User: A tryptophan, the first of two in a row, marks this site on the ribosomal silencing factor RsfS from Bacillota. What does an antibody Fv need to fit there?

The target: MTREPGSGSRKLALLAAETAADKKAHDVQLLEVGRVSIIADYFLLGTGTSATQVHAICDHLVEQLKKEGHQALRIEGYREGWWVVLDYGGLVIHIFQPEARAFYDLERLWSEAPPVDLRTP

The starting design: VH: QVQLQQSGPRLVRPSQTLSLTCAISGDSINSYLIGWSWIRQSPSRGLEWLGRTAWLGKWDNEYAVSVKSRITVNPDTSRNQFTLQLNSVTPEDTALYYCARGPAPPLEGGLDYWGQGTLVTVSS VL: QSALTQPASVSGSPGQSITISCTGTSSDIGRYNLVTWYQQHPDKAPKVLLYYVSYRPSGVSSRFSGSKSGNTASLTISGLQAEDQADYHCSSGATGGRYVFGGGTKLTVL

In silico complex, binder last:
């Protein structure tokens, strides 16, 4: 029996990706990490060009996801705005400044995870 | 409360492998976004970060360039510990060795919990 | 031959301000804001004093402050006190997801 990976998590992940893009996050990428790991179903990656923009993106995500009934289980790194992790369980959101994204290189670490096509299906 | 307890031999002969163990209590080695490092300290070189393992949804290891060809840091989830193996040691590897915990890589709290230190002498 | 350069020693009198430098390269301090300062008293493990260049953990005195410019980070201790006598170490994130330390600075309070 094959099922849609993280059916509830996918809806949340697509909302989060749209929300980040609406707040002008750069290089928004959604990865199906659940296909290669048990830690989450999806990672959302996005970039803000400054701590101020990272904060703005993260604030918008938290507000919009809360309106849909989702509260972060854990938020890390918000004060610095260098790399912020918003952990929703099945979805983990990563918002970086550019040099943080280069330093941690999550795309390489997770290169086996299928990207989600965010264009119109 | 997080505590790190080190164990391992204090005398190692040249050309052998230095092996140390760091047992963790008050936290889990597979805590998400937490790194587990080995650091050594000597009068001539001060503190030297050797490498770490971290659970980022996959085990991710990074090592200092100076030891990369000789070092392995391994997590052991069944015993809640991590190990250092440093191959082909010389007297230059004589140092006080620490294990340490800190936010792995996205979080910048520094190394917030340290083991008690193990003075390892490499000598014939 | 530490990757980051610190003065070997520095001294000051009680009440004065002192600054300890930590110089790296465009591959570490010049590229990332991942500078951490540690204080180490004799026979003790290092303790985080500042992280992310200038942020203080809970419980660290506001007399400790940090900054960076180009490839050089600085720790400033204002209102120097006898208990500040210790070794001070800087570290930085470096290219390749690695970390490097300075050689350490011994602070003597006169």
């Amino acid at each position: 029996m094959t099922r849609e990976p993280g059916s509830g998590s996918r809806k949340l992940a697509l909302l989060a990706a749209e929300t980040a893009a609406d707040k002008k996050a750069h290089d928004v990428q959604l990865l199906e990490v659940g296909r290669v790991s048990i830690i989450a179903d999806y990672f959302l990656l996005g970039t803000g060009t400054s701590a101020t923009q990272v904060h703005a993106i993260c604030d918008h995500l938290v507000e919009q996801l809360k309106k849909e009934g989702h509260q972060a289980l854990r938020i890390e790194g918000y004060r610095e705005g260098w790399w912020v992790v918003l952990d929703y369980g099945g979805l983990v959101i990563h918002i970086f400044q550019p040099e943080a994204r280069a330093f941690y290189d999550l795309e390489r670490l997770w290169s086996e995870a299928p990207p989600v096509d965010l264009r119109t299906p | 409360q997080v505590q790190l307890q080190q164990s391992g031999p204090r005398l190692v002969r040249p050309s052998q492998t230095l092996s140390l163990t760091c047992a963790i209590s008050g936290d889990s080695i597979n805590s998400y976004l937490i790194g587990w490092s080995w650091i050594r300290q000597s009068p001539s070189r001060g503190l030297e970060w050797l490498g770490r393992t971290a659970w980022l949804g996959k085990w991710d290891n990074e090592y200092a360039v100076s030891v990369k060809s000789r070092i392995t840091v391994n997590p052991d989830t069944s015993r809640n510990q991590f190990t250092l193996q440093l191959n082909s040691v010389t007297p230059e590897d004589t140092a006080l060795y620490y294990c340490a915990r800190g936010p792995a890589p996205p979080l910048e709290g520094g190394l917030d919990y340290w083991g008690q230190g193990t003075l390892v002498t490499v000598s014939s | 031959q530490s990757a980051l350069t610190q003065p070997a020693s520095v001294s000051g009198s009680p009440g004065q301000s002192i600054t300890i430098s930590c110089t790296g390269t465009s591959s570490d301090i010049g590229r990332y804001n991942l500078v951490t300062w540690y204080q180490q008293h004799p026979d003790k493990a290092p303790k985080v004093l500042l992280y992310y260049v200038s942020y203080r953990p809970s419980g660290v005195s506001s007399r400790f402050s940090g900054s960076k410019s180009g490839n050089t980070a600085s720790l400033t201790i204002s209102g120097l006190q006898a208990e500040d006598q210790a070794d001070y170490h800087c570290s930085s994130g470096a290219t390749g997801g690695r970390y490097v330390f300075g050689g350490g600075t011994k602070l003597t309070v006169l």

Advisor: All structures and binding effects here are computed, not measured. Numbering runs sequentially along each chain, and each trial is compared with the working design, the best so far.

User: What is the impact of light-chain Gly97Pro?

Advisor: Predicted binding strength decreases. This CDR-L3 glycine grazes target Phe103, and the variant cannot be placed reliably. Proline may restrict a backbone that needs glycine's freedom.

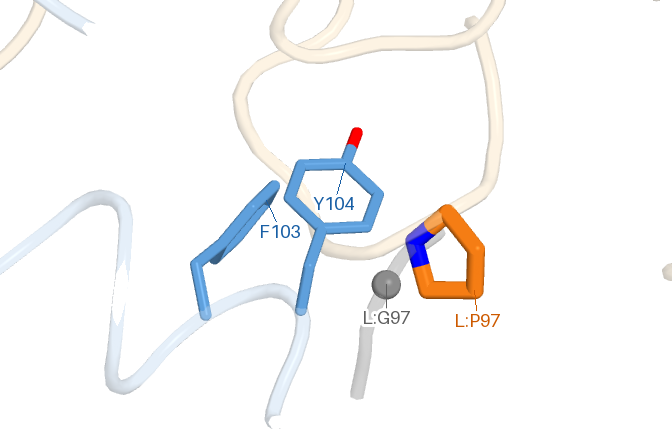
Light-chain Gly97Pro, old residue gray and new orange, with target Phe103 and Tyr104 in blue. Dashes in these pictures mark polar contacts in a single prediction; a bond that most other predictions lack is treated as absent in the text.

User: Is light-chain Arg31Asn a gain or a loss?

Advisor: A predicted loss. The CDR-L1 arginine forms a salt bridge with target Glu99, which short, neutral asparagine presumably cannot replace. No dependable binding geometry emerges.

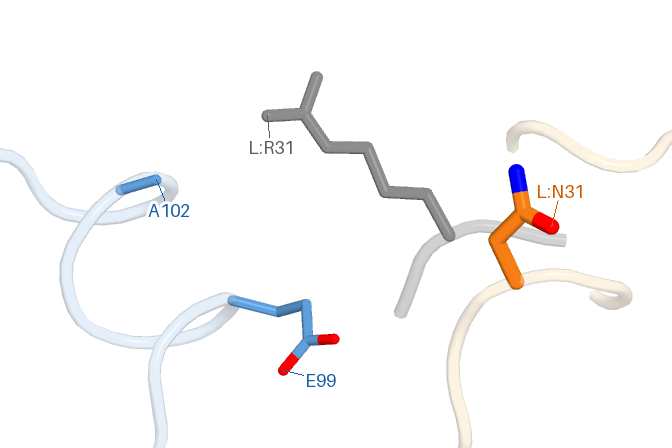
Light-chain Arg31Asn with target Glu99 and Ala102.

User: Is light-chain Leu34Val bad news?

Advisor: Yes, modelled binding weakens. This CDR-L1 leucine rests against target Trp82 and Phe103. The variant's placement is uncertain, but valine may be too short to reach both rings.

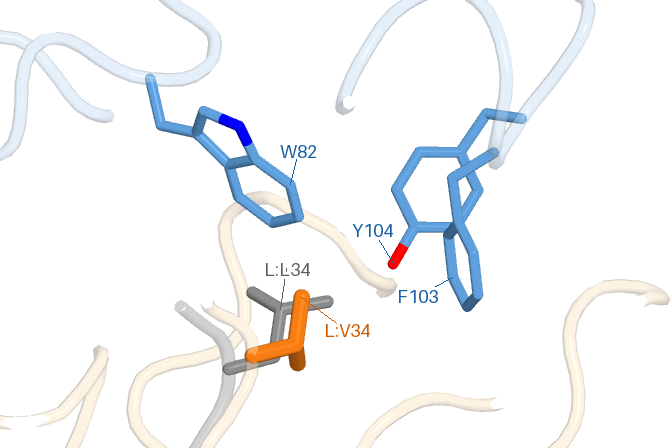
Light-chain Leu34Val with target Trp82, Phe103 and Tyr104.

User: How do heavy-chain Lys58His and light-chain Tyr52Asn together affect binding?

Advisor: Computed binding strength decreases. The CDR-H2 lysine hydrogen-bonds to the backbone of target Leu109 and lies against Trp110, while the CDR-L2 tyrosine meets target Glu80 and Trp82. The variant has no clear docking arrangement. Both replacements may lack reach, but neither can be blamed alone.

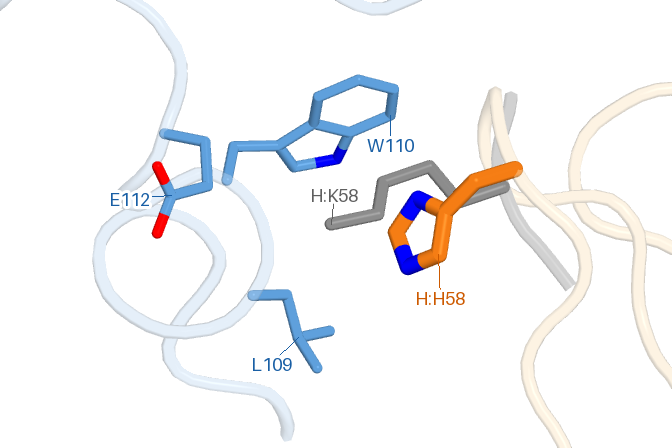
Heavy-chain Lys58His with target Leu109, Trp110 and Glu112.

User: Would light-chain Ala94Thr be a gain or a loss?

Advisor: Neither one, by prediction. Both residues only brush target Phe103 from CDR-L3, which suggests a peripheral position. The starting sequence remains the working design.

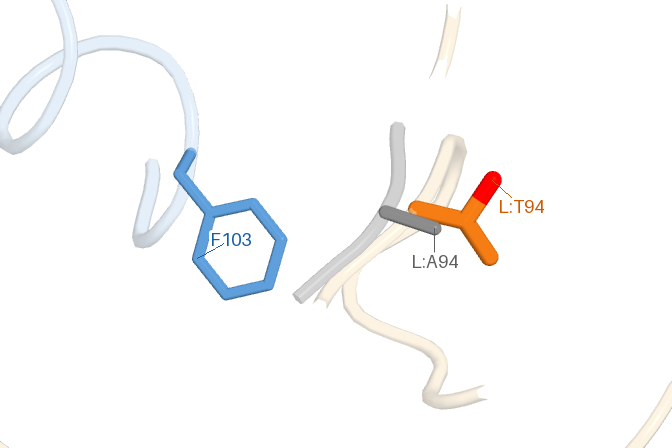
Light-chain Ala94Thr with target Phe103.

User: Does heavy-chain Gly57His hurt?

Advisor: Yes, expected affinity falls. The CDR-H2 glycine's backbone hydrogen-bonds to target Ser37, and with histidine the complex becomes uncertain. That close approach may leave no room for a ring.

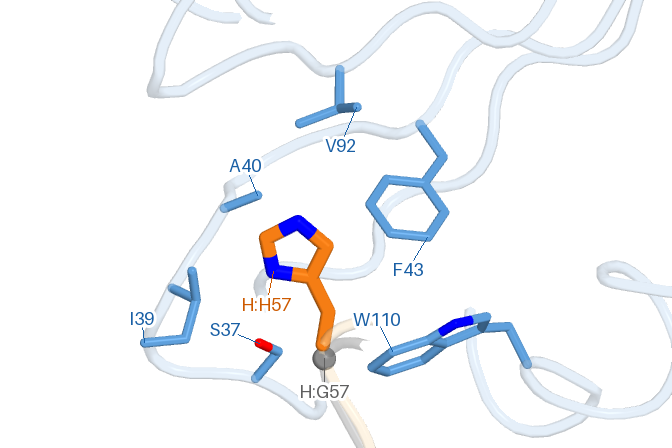
Heavy-chain Gly57His with target Ser37, Ile39 and Trp110.

User: What does light-chain Tyr32Lys do?

Advisor: Predicted binding strength decreases sharply. The CDR-L1 tyrosine packs against target Trp82, Glu99 and Phe103, and the variant finds no convincing fit. Lysine could complement the glutamate's charge, but probably cannot replace a flat ring between aromatic neighbours.

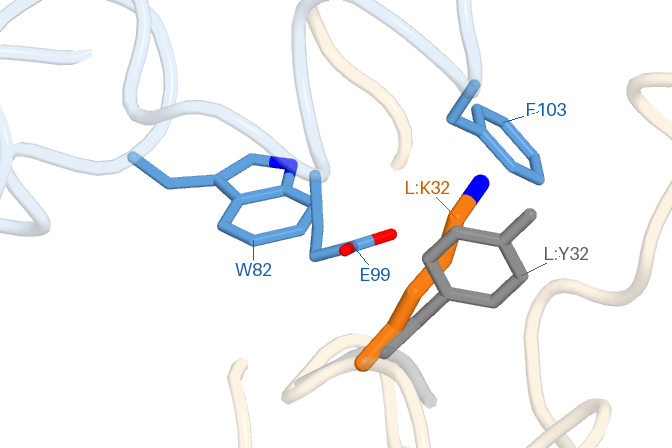
Light-chain Tyr32Lys in overlay, with target Trp82, Glu99 and Phe103.

User: Are heavy-chain Asp60Glu and Leu107Gln together a gain or a loss?

Advisor: A large predicted gain, and both substitutions enter the working design. In CDR-H2, aspartate touches target Leu109, while the longer glutamate also reaches Tyr104. In CDR-H3, leucine lies against target Glu76, whereas glutamine meets target Glu80, Trp82 and Trp83 and hydrogen-bonds to the Trp83 backbone.

Elsewhere, heavy-chain Tyr32 gains contacts with target Arg74 and Val92, and heavy-chain Arg52 with target Tyr104. An amide plausibly suits a strand's polar backbone better than leucine does, but the two substitutions' contributions cannot be separated.

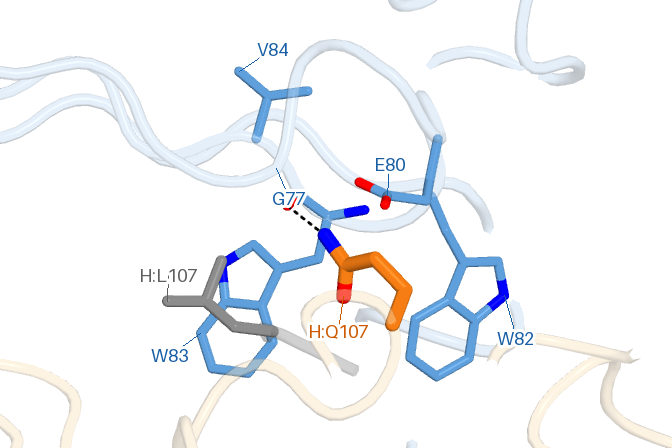
Heavy-chain Leu107Gln in overlay, with target Glu80, Trp82 and Trp83.

User: Is heavy-chain Gln107Gly bad news?

Advisor: Yes, modelled binding is far weaker. Glycine gives up the hydrogen bond and the packing against both target tryptophans, keeping only faint contact with Glu80. Heavy-chain Arg52, Leu56 and Glu60 also lose target Tyr104. Glutamine appears to be an anchor, and it stays.

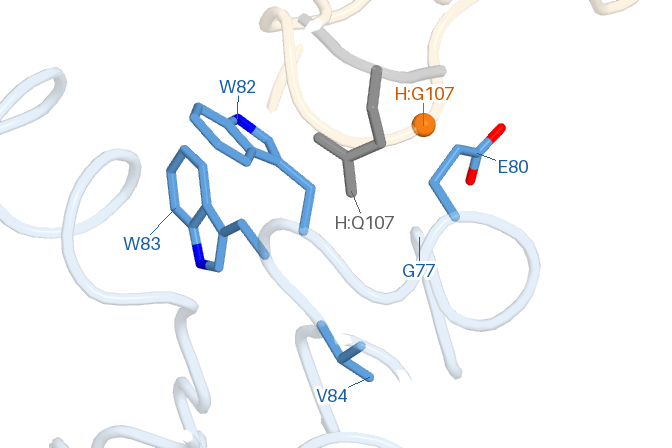
Heavy-chain Gln107Gly with target Glu80, Trp82 and Trp83.

User: What is the impact of heavy-chain Trp55Tyr?

Advisor: Computed binding strength increases, so the working design takes it. The CDR-H2 tryptophan skims target Ile39, while tyrosine settles against it. Heavy-chain Leu56 gains a backbone hydrogen bond to target Trp110. Heavy-chain Tyr32 reaches target Phe43 and trades its hydrogen bond with Arg74 for one with His94, though heavy-chain Lys58 loses its bond to target Leu109. The smaller ring may let the neighbouring loops seat better.

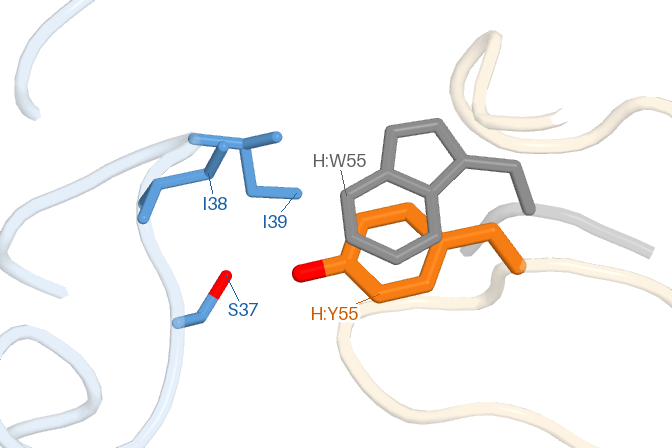
Heavy-chain Trp55Tyr with target Ser37, Ile38 and Ile39.

User: Is light-chain Tyr51Arg a gain or a loss?

Advisor: A large predicted loss, with no trustworthy placement. This framework tyrosine only lightly touches target Arg79 and Glu80, so its contacts do not explain the size of the effect. Repulsion from target Arg79 is one possibility.

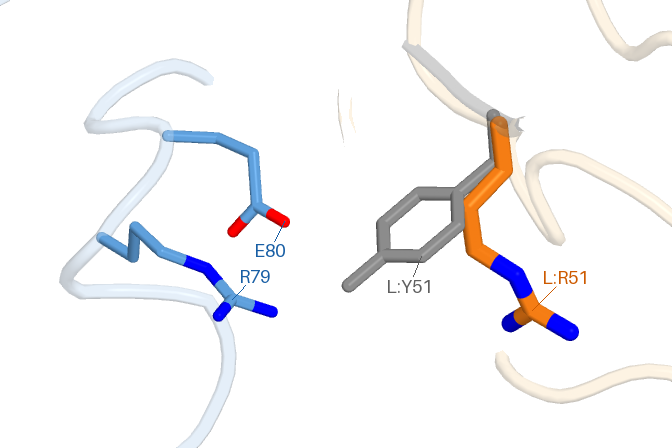
Light-chain Tyr51Arg in overlay, with target Arg79 and Glu80.

User: Is heavy-chain Pro105Ile bad news?

Advisor: No, it is good news for predicted binding, and it joins the working design. The CDR-H3 proline contacts target Trp83, while isoleucine spans both Trp83 and Val85, probably covering this hydrophobic strand more fully. Heavy-chain Pro106 also picks up target Tyr104.

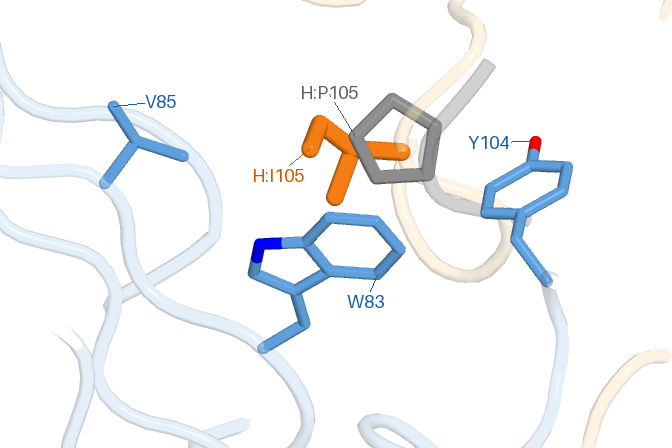
Heavy-chain Pro105Ile with target Trp83, Val85 and Tyr104.

User: How does heavy-chain Pro106Val affect binding?

Advisor: Expected binding strength decreases greatly. This CDR-H3 proline nestles among target Trp82, Trp83, Phe103 and Tyr104, whereas valine merely grazes Tyr104. Heavy-chain Tyr55 and Leu56 lose hydrogen bonds too. The aromatic cluster seems to suit proline's compact ring and fixed turn.

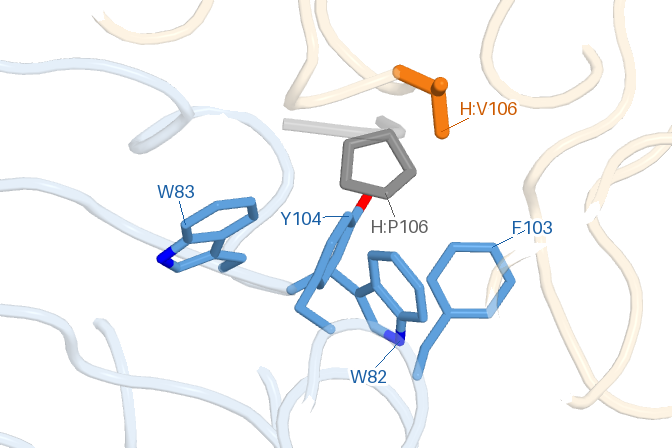
Heavy-chain Pro106Val with target Trp82, Trp83, Phe103 and Tyr104.

User: Would light-chain Leu34Met be a gain or a loss?

Advisor: A large computed loss. Methionine keeps leucine's contacts with target Trp82 and Phe103, but heavy-chain Pro106 loses target Trp83, Phe103 and Tyr104. Since shorter valine also fares worse, leucine's particular shape probably matters more than hydrophobicity alone.

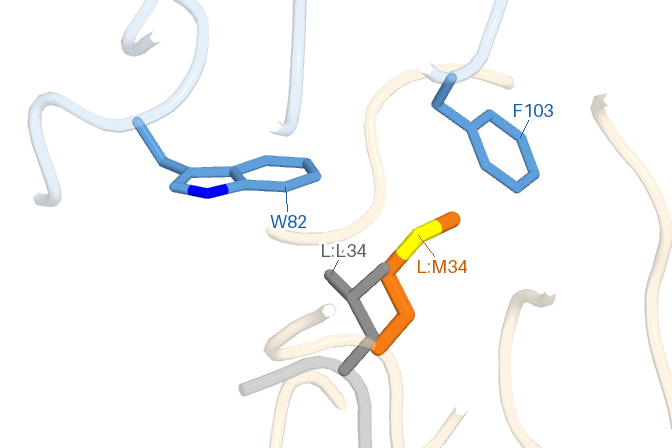
Light-chain Leu34Met with target Trp82 and Phe103.

User: Does heavy-chain Leu56Tyr hurt?

Advisor: Yes, predicted affinity drops steeply. The CDR-H2 leucine packs against target Tyr104 and Leu109, and tyrosine adds Trp83 and Leu106 but loses the backbone hydrogen bond to Trp110. Bonds from heavy-chain Tyr55 to target Ser37 and heavy-chain Ala104 to target Tyr104 also vanish, although others form. The larger ring may unseat its neighbours even as it touches more of the target.

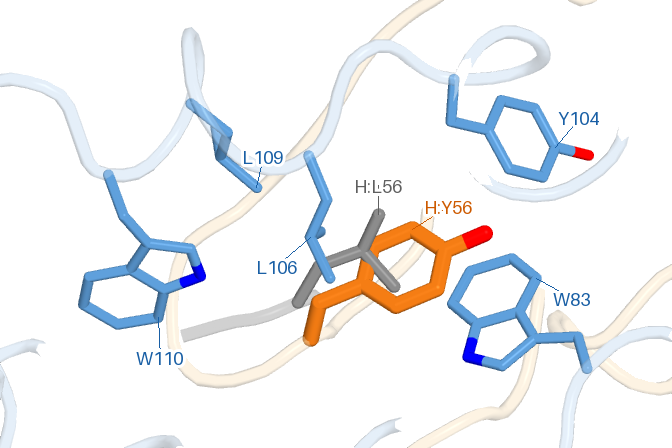
Heavy-chain Leu56Tyr with target Trp83, Tyr104, Leu106, Leu109 and Trp110.

User: Which design is best overall?

Advisor: The one carrying heavy-chain Trp55Tyr, Asp60Glu, Pro105Ile and Leu107Gln, with the light chain unchanged. It is predicted to bind far better than the start.

Its sequence: VH: QVQLQQSGPRLVRPSQTLSLTCAISGDSINSYLIGWSWIRQSPSRGLEWLGRTAYLGKWENEYAVSVKSRITVNPDTSRNQFTLQLNSVTPEDTALYYCARGPAIPQEGGLDYWGQGTLVTVSS VL: QSALTQPASVSGSPGQSITISCTGTSSDIGRYNLVTWYQQHPDKAPKVLLYYVSYRPSGVSSRFSGSKSGNTASLTISGLQAEDQADYHCSSGATGGRYVFGGGTKLTVL

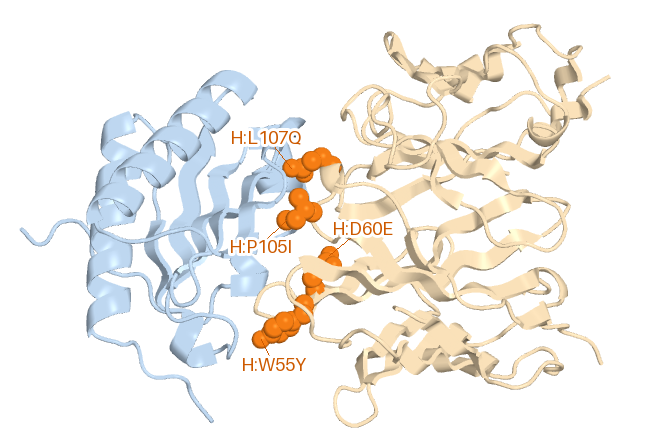
The whole final complex, target pale blue and binder pale orange, with side chains that differ from the start as orange spheres.

User: What does this target want from a binder?

Advisor: The predictions favor a CDR-H3 fitted to target Trp82, Trp83, Phe103 and Tyr104. That means branched, hydrophobic heavy-chain Ile105 along the strand, compact Pro106 among the rings, and the Gln107 amide bonding to the target backbone.

In CDR-H2, they favor heavy-chain Tyr55 over tryptophan, medium-sized Leu56, and Gly57 beside target Ser37. Heavy-chain Lys58 and Glu60 have support only from paired substitutions. On the other side, they favor aromatic light-chain Tyr32 and aliphatic Leu34 against target Trp82 and Phe103, with positive light-chain Arg31 facing target Glu99.

They disfavor histidine or proline at the respective interface glycines, positive charges in place of light-chain Tyr32 or Tyr51, and reshaping snug residues such as heavy-chain Leu56 and Pro106 or light-chain Leu34, even when the replacement keeps or adds contacts.